# Side-chain edits in a minibinder against a winged helix-turn-helix regulator

The site on this winged helix-turn-helix transcriptional regulator posed a problem of mixed chemistry. Its helical surface set small and hydrophobic residues among long, charged side chains, mostly basic, so a binder had to cover nonpolar surface while accommodating the charges beside it. All structures and binding changes described here were computed, and none was measured.

Target sequence: MEKRGVVEWIHQSKINQILVSFSVPKTPKQVEKEVRVRKLKMKPFVEKHLVKSLNPEAKKGRFYILTNKARKLLKLSNCKKVINKDWDLIGWIMASPKQRAVVSIVVDSTKRTSEEIRERASQLNPHLSRISTKGILKELISKGLIETEMIERKRYYWMSEKGRLILDNVGWVNENKK

Starting minibinder: MSREEEEIIAERLVFFILQILEDALYDGKITLEQVEKIIKQFEEYLKENGFTEVLEEVKDVKEDFEEVAKQ

Structure prediction before any mutation:
């Protein structure tokens, strides 16, 4: 009875489109855009064990993917072996336009001061302050995405090798690339 | 926990709170006087612990709050 109700529910046109969109890792906001729904609530899908979070401790920037149960019900192929990824970091970057703007500048691996980063990132997010830029850079260092060094009495920041590998592995697309 | 790790945690915490204070001041939810009292406590904490580079960063951005308050 309960299984039948779920089968009927997942074959409703919009619900089916949402679930199929989660066949690869996505945030609710990405699926909202793809399926043209607004204010997508994940609770019904999670409670029915149809999706799972890849970074459940994150309060923003959560990535979700279909469970094996959902794939069986939708008659989709099983996902290939999941490579270990730093989804918490990617989710954190995606949670804020300010964080995305700063990351978009540092990905070119050029060594820059915090003010040089702020100036360039403010073209992507005009409300980016000195305080926010410094705060974001300190978080990125803590998360291992960037490195920092004092050079001739100025502090420079740049993408770490670890950060480059993480972004490449999850297929992150720099928003300031056309 | 090493001293370097304590400094990194302190830097992150201080600047996380400064971002919150900046937004709250811009929104009119707190006063510049309230912000200045909190910043003074941060400066005292950073000085007491020898976190000199972060202390100078906090002193440098302190004036930004005055500009926000003029809005």
């Amino acid at each position: 009875m309960e299984k039948r109700g779920v089968v009927e529910w997942i074959h409703q046109s919009k619900i089916n489109q949402i679930l199929v969109s989660f066949s690869v890792p996505k945030t609710p906001k990405q699926v909202e855009k793809e399926v043209r729904v607004r204010k997508l609530k994940m609770k019904p899908f999670v409670e029915k064990h149809l999706v799972k979070s890849l970074n459940p401790e994150a309060k923003k920037g959560r990535f979700y993917i279909l469970t094996n149960k959902a794939r069986k019900l939708l008659k989709l192929s099983n996902c290939k072996k999941v490579i270990n990824k730093d989804w918490d970091l990617i989710g954190w970057i995606m949670a804020s336009p300010k964080q995305r703007a700063v990351v978009s500048i540092v990905v070119d691996s050029t060594k820059r001061t915090s003010e040089e980063i702020r100036e360039r990132a403010s073209q992507l997010n005009p409300h980016l302050s000195r305080i926010s830029t410094k705060g974001i850079l300190k978080e990125l260092i803590s998360k291992g995405l960037i490195e920092t060094e004092m050079i001739e009495r100025k502090r420079y920041y740049w993408m770490s090798e670890k950060g480059r590998l993480i972004l490449d592995n999850v297929g992150w697309v720099n928003e300031n690339k056309k | 926990m090493s001293r370097e790790e304590e400094e990194i945690i302190a830097e992150r915490l201080v600047f996380f709170i400064l971002q919150i204070l900046e937004d709250a001041l811009y929104d009119g939810k707190i006063t510049l006087e309230q912000v200045e009292k909190i910043i003074k406590q941060f400066e005292e904490y950073l000085k007491e612990n020898g976190f000199t580079e972060v202390l100078e960063e906090v002193k440098d951005v302190k004036e930004d709050f005055e500009e926000v308050a003029k809005q």

The binder presented its first and third helices to the target. Each candidate carried two binder edits and was compared with the parent, the best design up to that point.

## Around target Arg130 and Ile131

The first candidate changed leucine 18 to valine and aspartate 60 to leucine, and predicted affinity was far lower. Leu18 had only grazed target Ile131, whereas Asp60 had formed a salt bridge and a backbone hydrogen bond with target Arg130. Leucine could not pair with that charge, a plausible cost, although the variant could not be placed reliably on the target.

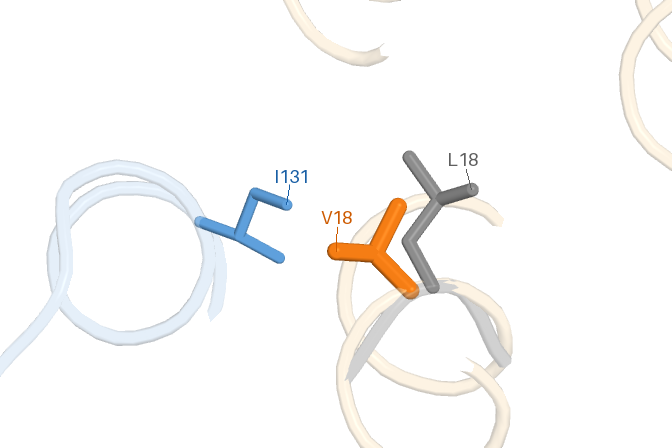
Leucine 18 to valine near target Ile131, overlaid on the parent's pose, with the old side chain gray, the new one orange and target residues blue. Each close-up shows one of several predicted models, with close polar atoms joined by dashes; the description keeps to bonds found in a majority of the models.

Changing isoleucine 8 to methionine and glutamate 22 to glutamine was predicted to improve binding. Ile8 had lacked a steady contact, while the longer Met8 brushed target Ile141 and Ser142. Gln22 kept the glutamate's hydrogen bond to target Ser129 and its packing against Ile131, so neither required a charge. Binder Phe15 lost contact with target Gly135. Either edit could have supplied the gain, and this candidate became the parent.

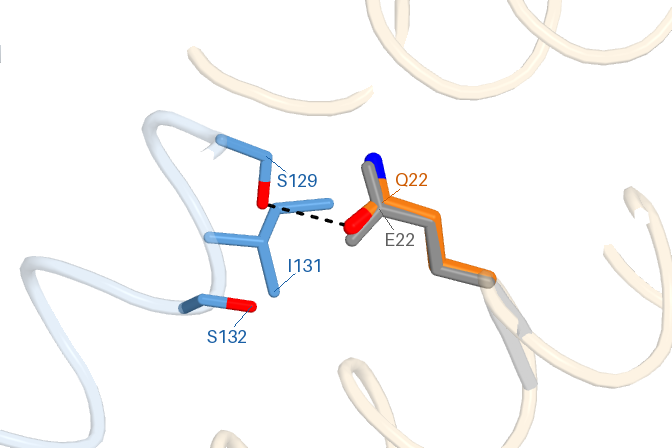
Glutamate 22 to glutamine, with target Ser129, Ile131 and Ser132.

## Charge pairs and polar edges

Glutamate 53 to aspartate with glutamate 57 to threonine was predicted to be strongly deleterious. Glu53 had paired with target Arg155, and Glu57 with target Lys134 and Lys138. No dependable binding arrangement emerged, perhaps because aspartate shortened the reach of one charge while threonine removed the other.

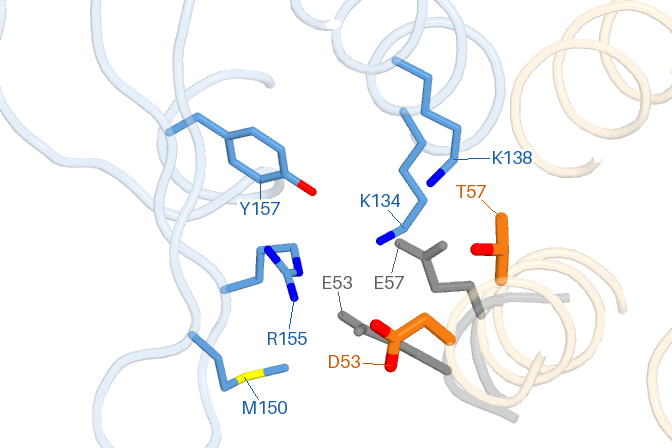
Glutamate 53 to aspartate and glutamate 57 to threonine, overlaid on the parent's pose near target Lys134, Lys138 and Arg155.

Predicted affinity also fell sharply when glutamine 22 to alanine accompanied glutamate 53 to aspartate, leaving the complex uncertain. Alanine lacked the amide that had bonded to target Ser129. The shortened acid at position 53 was again suspect, but it was never tested alone.

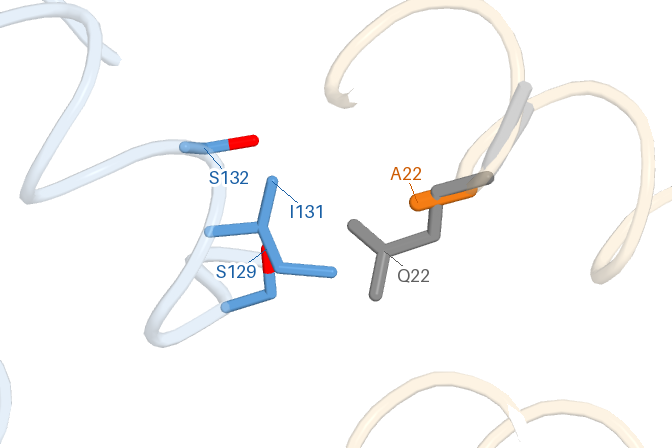
Glutamine 22 to alanine, with target Ser129, Ile131 and Ser132.

Arginine 12 to leucine and glutamate 57 to aspartate were together predicted to impair binding severely. Arg12 had lain against target Lys138 and Ser142, hydrogen-bonded to the serine and formed a salt bridge with Glu139. Leucine offered no polar group, and Asp57 may have fallen short of the target lysines, though the modelled complex was too uncertain to tell.

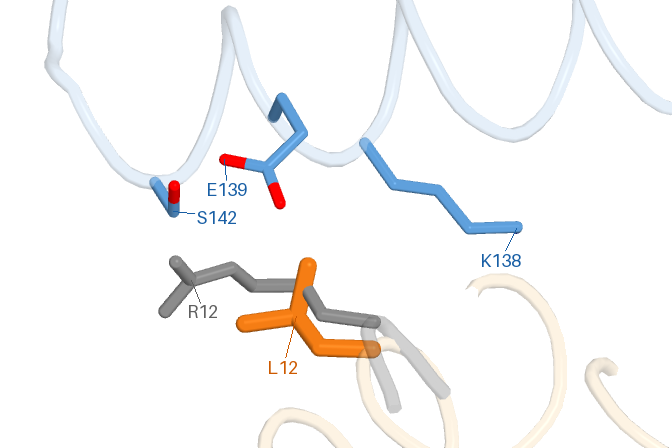
Arginine 12 to leucine, with target Lys138, Glu139 and Ser142.

## The centre of the interface

With phenylalanine 15 to tryptophan and aspartate 64 to tyrosine, predicted affinity was much lower. Phe15 had rested against target Lys134 and Lys138, and Asp64 had paired with target Arg130. The larger ring may have crowded the target helix while tyrosine gave up a salt bridge, but no reliable placement was found.

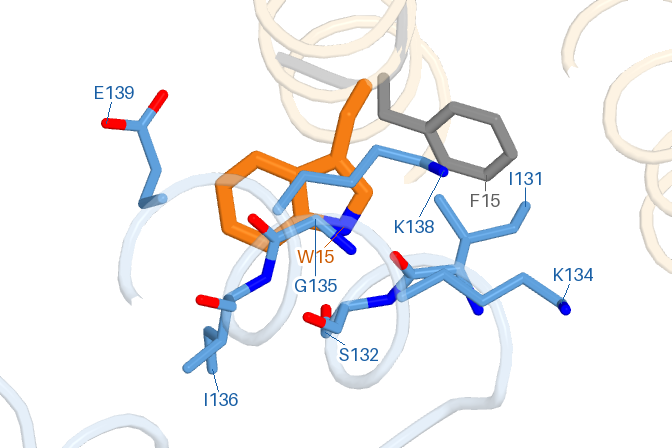
Phenylalanine 15 to tryptophan, overlaid on the parent's pose near target Lys134, Gly135 and Lys138.

Combining phenylalanine 15 to methionine with glutamate 57 to isoleucine was predicted to be highly deleterious, and the binder's position was unresolved. Both original residues had engaged target Lys134 and Lys138. The edits removed a flat packing surface and a countercharge together, which suggested that hydrophobicity alone did not satisfy these lysines.

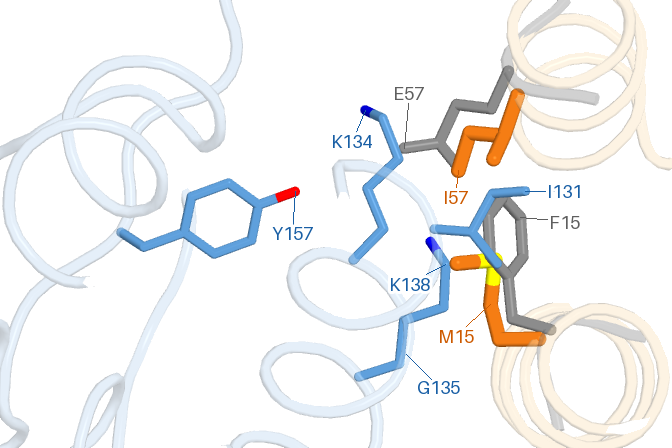
Phenylalanine 15 to methionine and glutamate 57 to isoleucine, overlaid on the parent's pose near target Lys134 and Lys138.

Aspartate 23 to glutamate with glutamate 57 to lysine was predicted to impair binding greatly. Asp23 had made no steady contact, so the charge reversal beside target Lys134 and Lys138 was the likelier cause. Repulsion remained an inference, since no convincing complex was obtained.

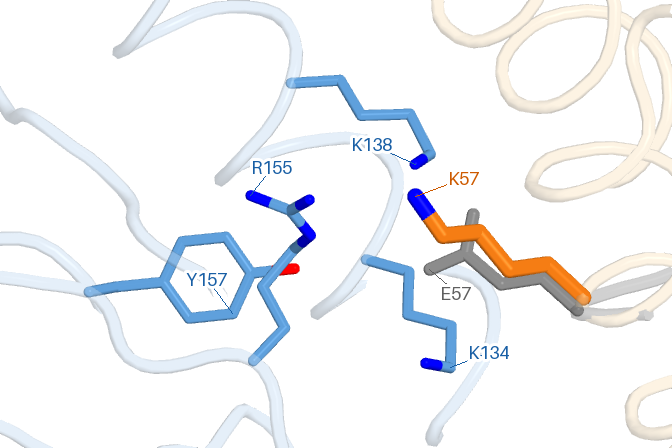
Glutamate 57 to lysine, overlaid on the parent's pose near target Lys134, Lys138, Arg155 and Tyr157.

## The first helix beside target Lys138

For alanine 10 to valine with glutamate 11 to serine, predicted affinity was higher. Neither residue at position 10 touched the target consistently. Ser11 replaced the glutamate's salt bridge to target Lys138 with a hydrogen bond and retained the packing, while binder Met8 settled against target Ile141. The smaller serine may have allowed a closer approach, although the edits were not separated. Both were carried forward in the new parent.

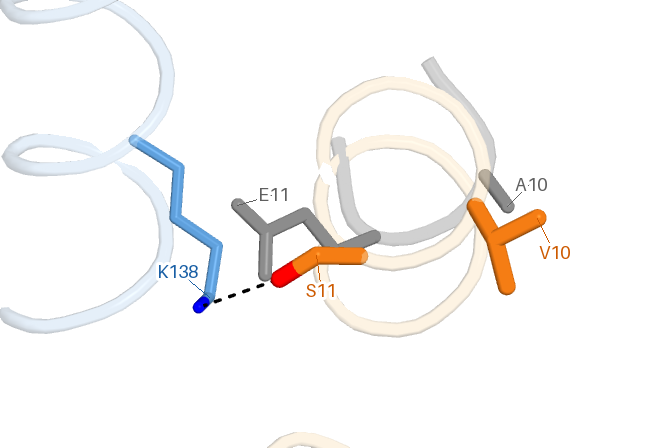
Alanine 10 to valine and glutamate 11 to serine, with target Lys138.

A large loss in predicted affinity followed phenylalanine 15 to histidine with glutamate 53 to glutamine. In this parent, Phe15 touched target Ile131 as well as both lysines, and Glu53 both packed against and paired with target Arg155. A more polar ring and a neutralized acid could each have contributed, but the variant's binding geometry was undetermined.

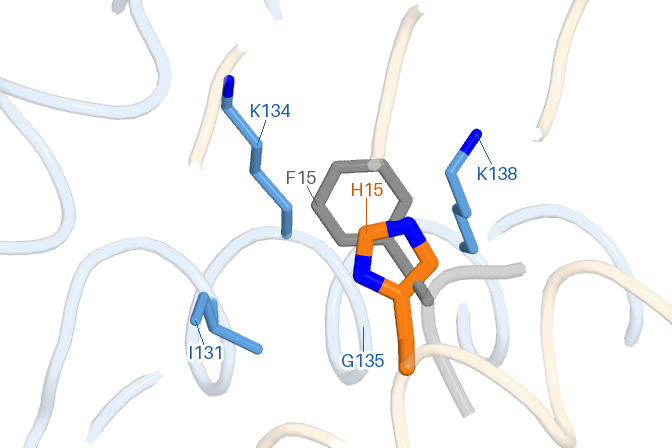
Phenylalanine 15 to histidine, with target Ile131, Lys134, Gly135 and Lys138.

Arginine 12 to tyrosine with glutamate 63 to proline was predicted to be severely deleterious and yielded no trustworthy complex. The original residues had formed salt bridges with target Glu139 and Arg130, respectively. Neither replacement was charged, and proline may also have distorted the binder's third helix.

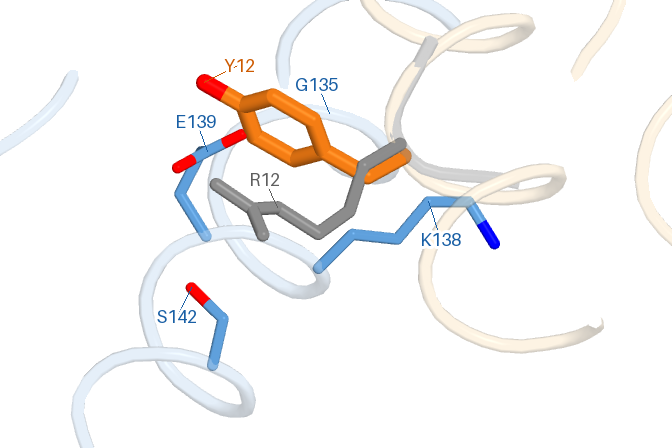
Arginine 12 to tyrosine, overlaid on the parent's pose near target Lys138, Glu139 and Ser142.

## The face from target Ile131 to Glu139

Predicted affinity dropped steeply with glutamine 22 to asparagine and valine 61 to glutamate, and the docking became uncertain. Gln22 had bonded to target Ser129, which a shorter amide might not reach. Val61 had nestled against target Arg130, Ile131 and Lys134, where a carboxylate may have been costly to bury despite the nearby positive charges.

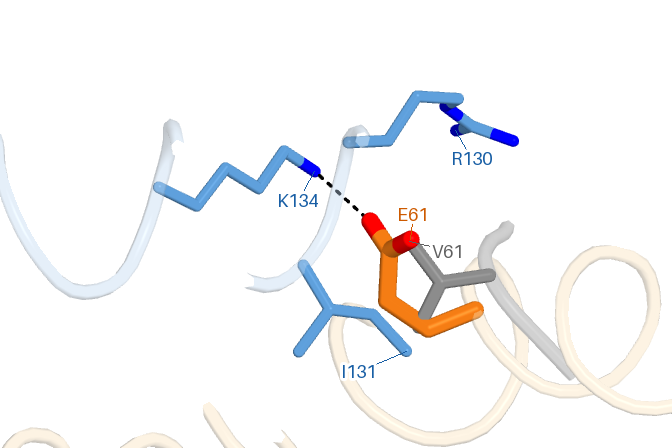
Valine 61 to glutamate, with target Arg130, Ile131 and Lys134.

Changing both phenylalanine 16 and glutamine 19 to arginine was predicted to be beneficial. Phe16 had made no lasting contact, whereas Arg16 formed a salt bridge with target Glu139 as binder Arg12 lost its own. Arg19 kept the glutamine's packing on target Ile131 and Ser132 and extended it to Gly135 and Ile136. Binder Phe15 also regained Gly135. Broader coverage of the helix may have explained the gain, and the double-arginine candidate became the parent.

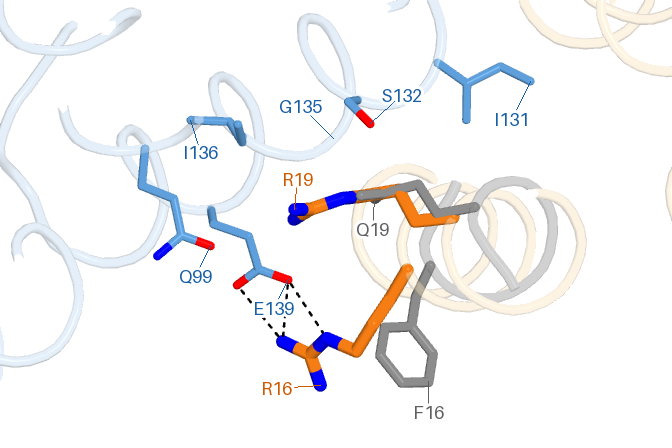
Phenylalanine 16 to arginine and glutamine 19 to arginine, with target Ile131, Ser132, Gly135, Ile136 and Glu139.

Phenylalanine 15 to glutamine with leucine 18 to phenylalanine was predicted to impair binding heavily. Phe15 had spanned target Ile131, Lys134, Gly135 and Lys138, while Leu18 had only skimmed Ile131. A ring at position 18 apparently could not substitute for the central one, though no credible arrangement was available to inspect.

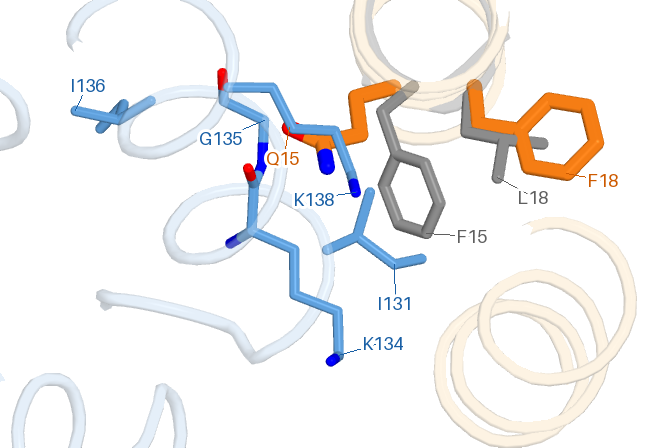
Phenylalanine 15 to glutamine and leucine 18 to phenylalanine, overlaid on the parent's pose near target Ile131, Lys134, Gly135 and Lys138.

Replacing both leucine 18 and valine 61 with tyrosine gave far lower predicted affinity. Tyr18 remained marginal to target Ile131. Tyr61 kept the packing on Arg130 and Ile131 and hydrogen-bonded to Lys134, and binder Arg19 gained a hydrogen bond to target Gln99. However, the salt bridges from binder Glu53 to Arg155 and from Glu63 to Arg130 disappeared, suggesting that the added bulk had displaced the third helix.

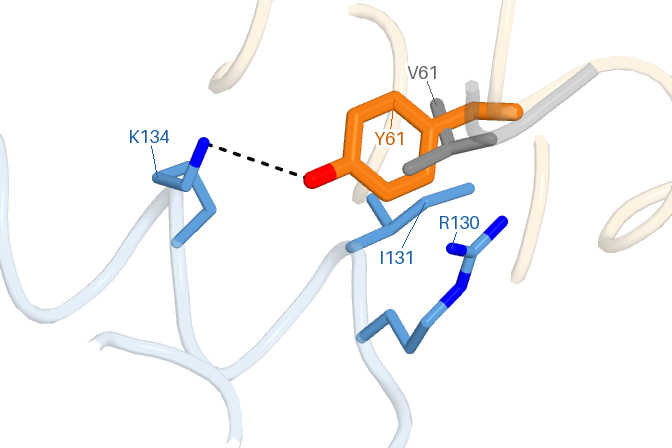
Valine 61 to tyrosine, with target Arg130, Ile131 and Lys134.

## The interface as a whole

The best design was the double-arginine candidate, which carried Met8, Val10, Ser11, Arg16, Arg19 and Gln22. Its interface was modelled with confidence, and its predicted affinity was far higher than that of the starting design.

Final sequence: MSREEEEMIVSRLVFRILRILQDALYDGKITLEQVEKIIKQFEEYLKENGFTEVLEEVKDVKEDFEEVAKQ

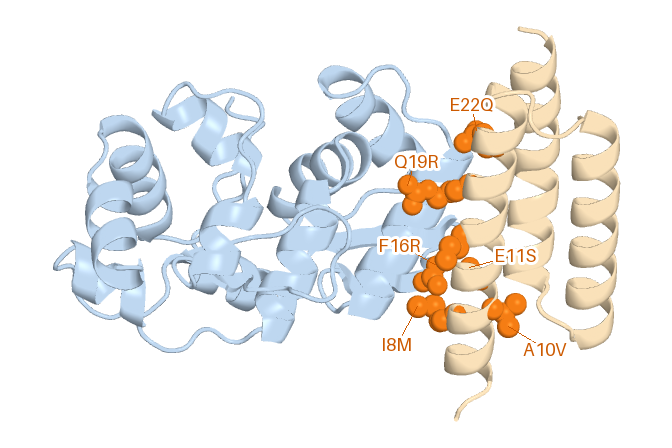
The final complex, with the target pale blue, the binder pale orange and side chains that differ from the start shown as orange spheres.

The predictions favored a nonpolar core on the binder, with Phe15 over target Gly135 and its neighboring lysines, and compact Val61 joining Phe65 against target Ile131. Beside it they favored acids on the third helix: Glu53 for target Arg155, Glu57 for Lys134 and Lys138, and Asp60, Glu63 and Asp64 around Arg130. On the first helix, the preferred binder had long arginines at 12, 16 and 19, covering the target helix and meeting Glu139. Met8 supplied packing on target Ile141, while Ser11 and Gln22 offered neutral hydrogen-bonding groups to Lys138 and Ser129.

The predictions disfavored candidates that replaced Phe15, Arg12 or Leu18, shortened Gln22, put charge or bulk at position 61, or shortened, neutralized or reversed the third-helix acids. Because every edit came with a partner, these preferences were firmer as a pattern than at any single position.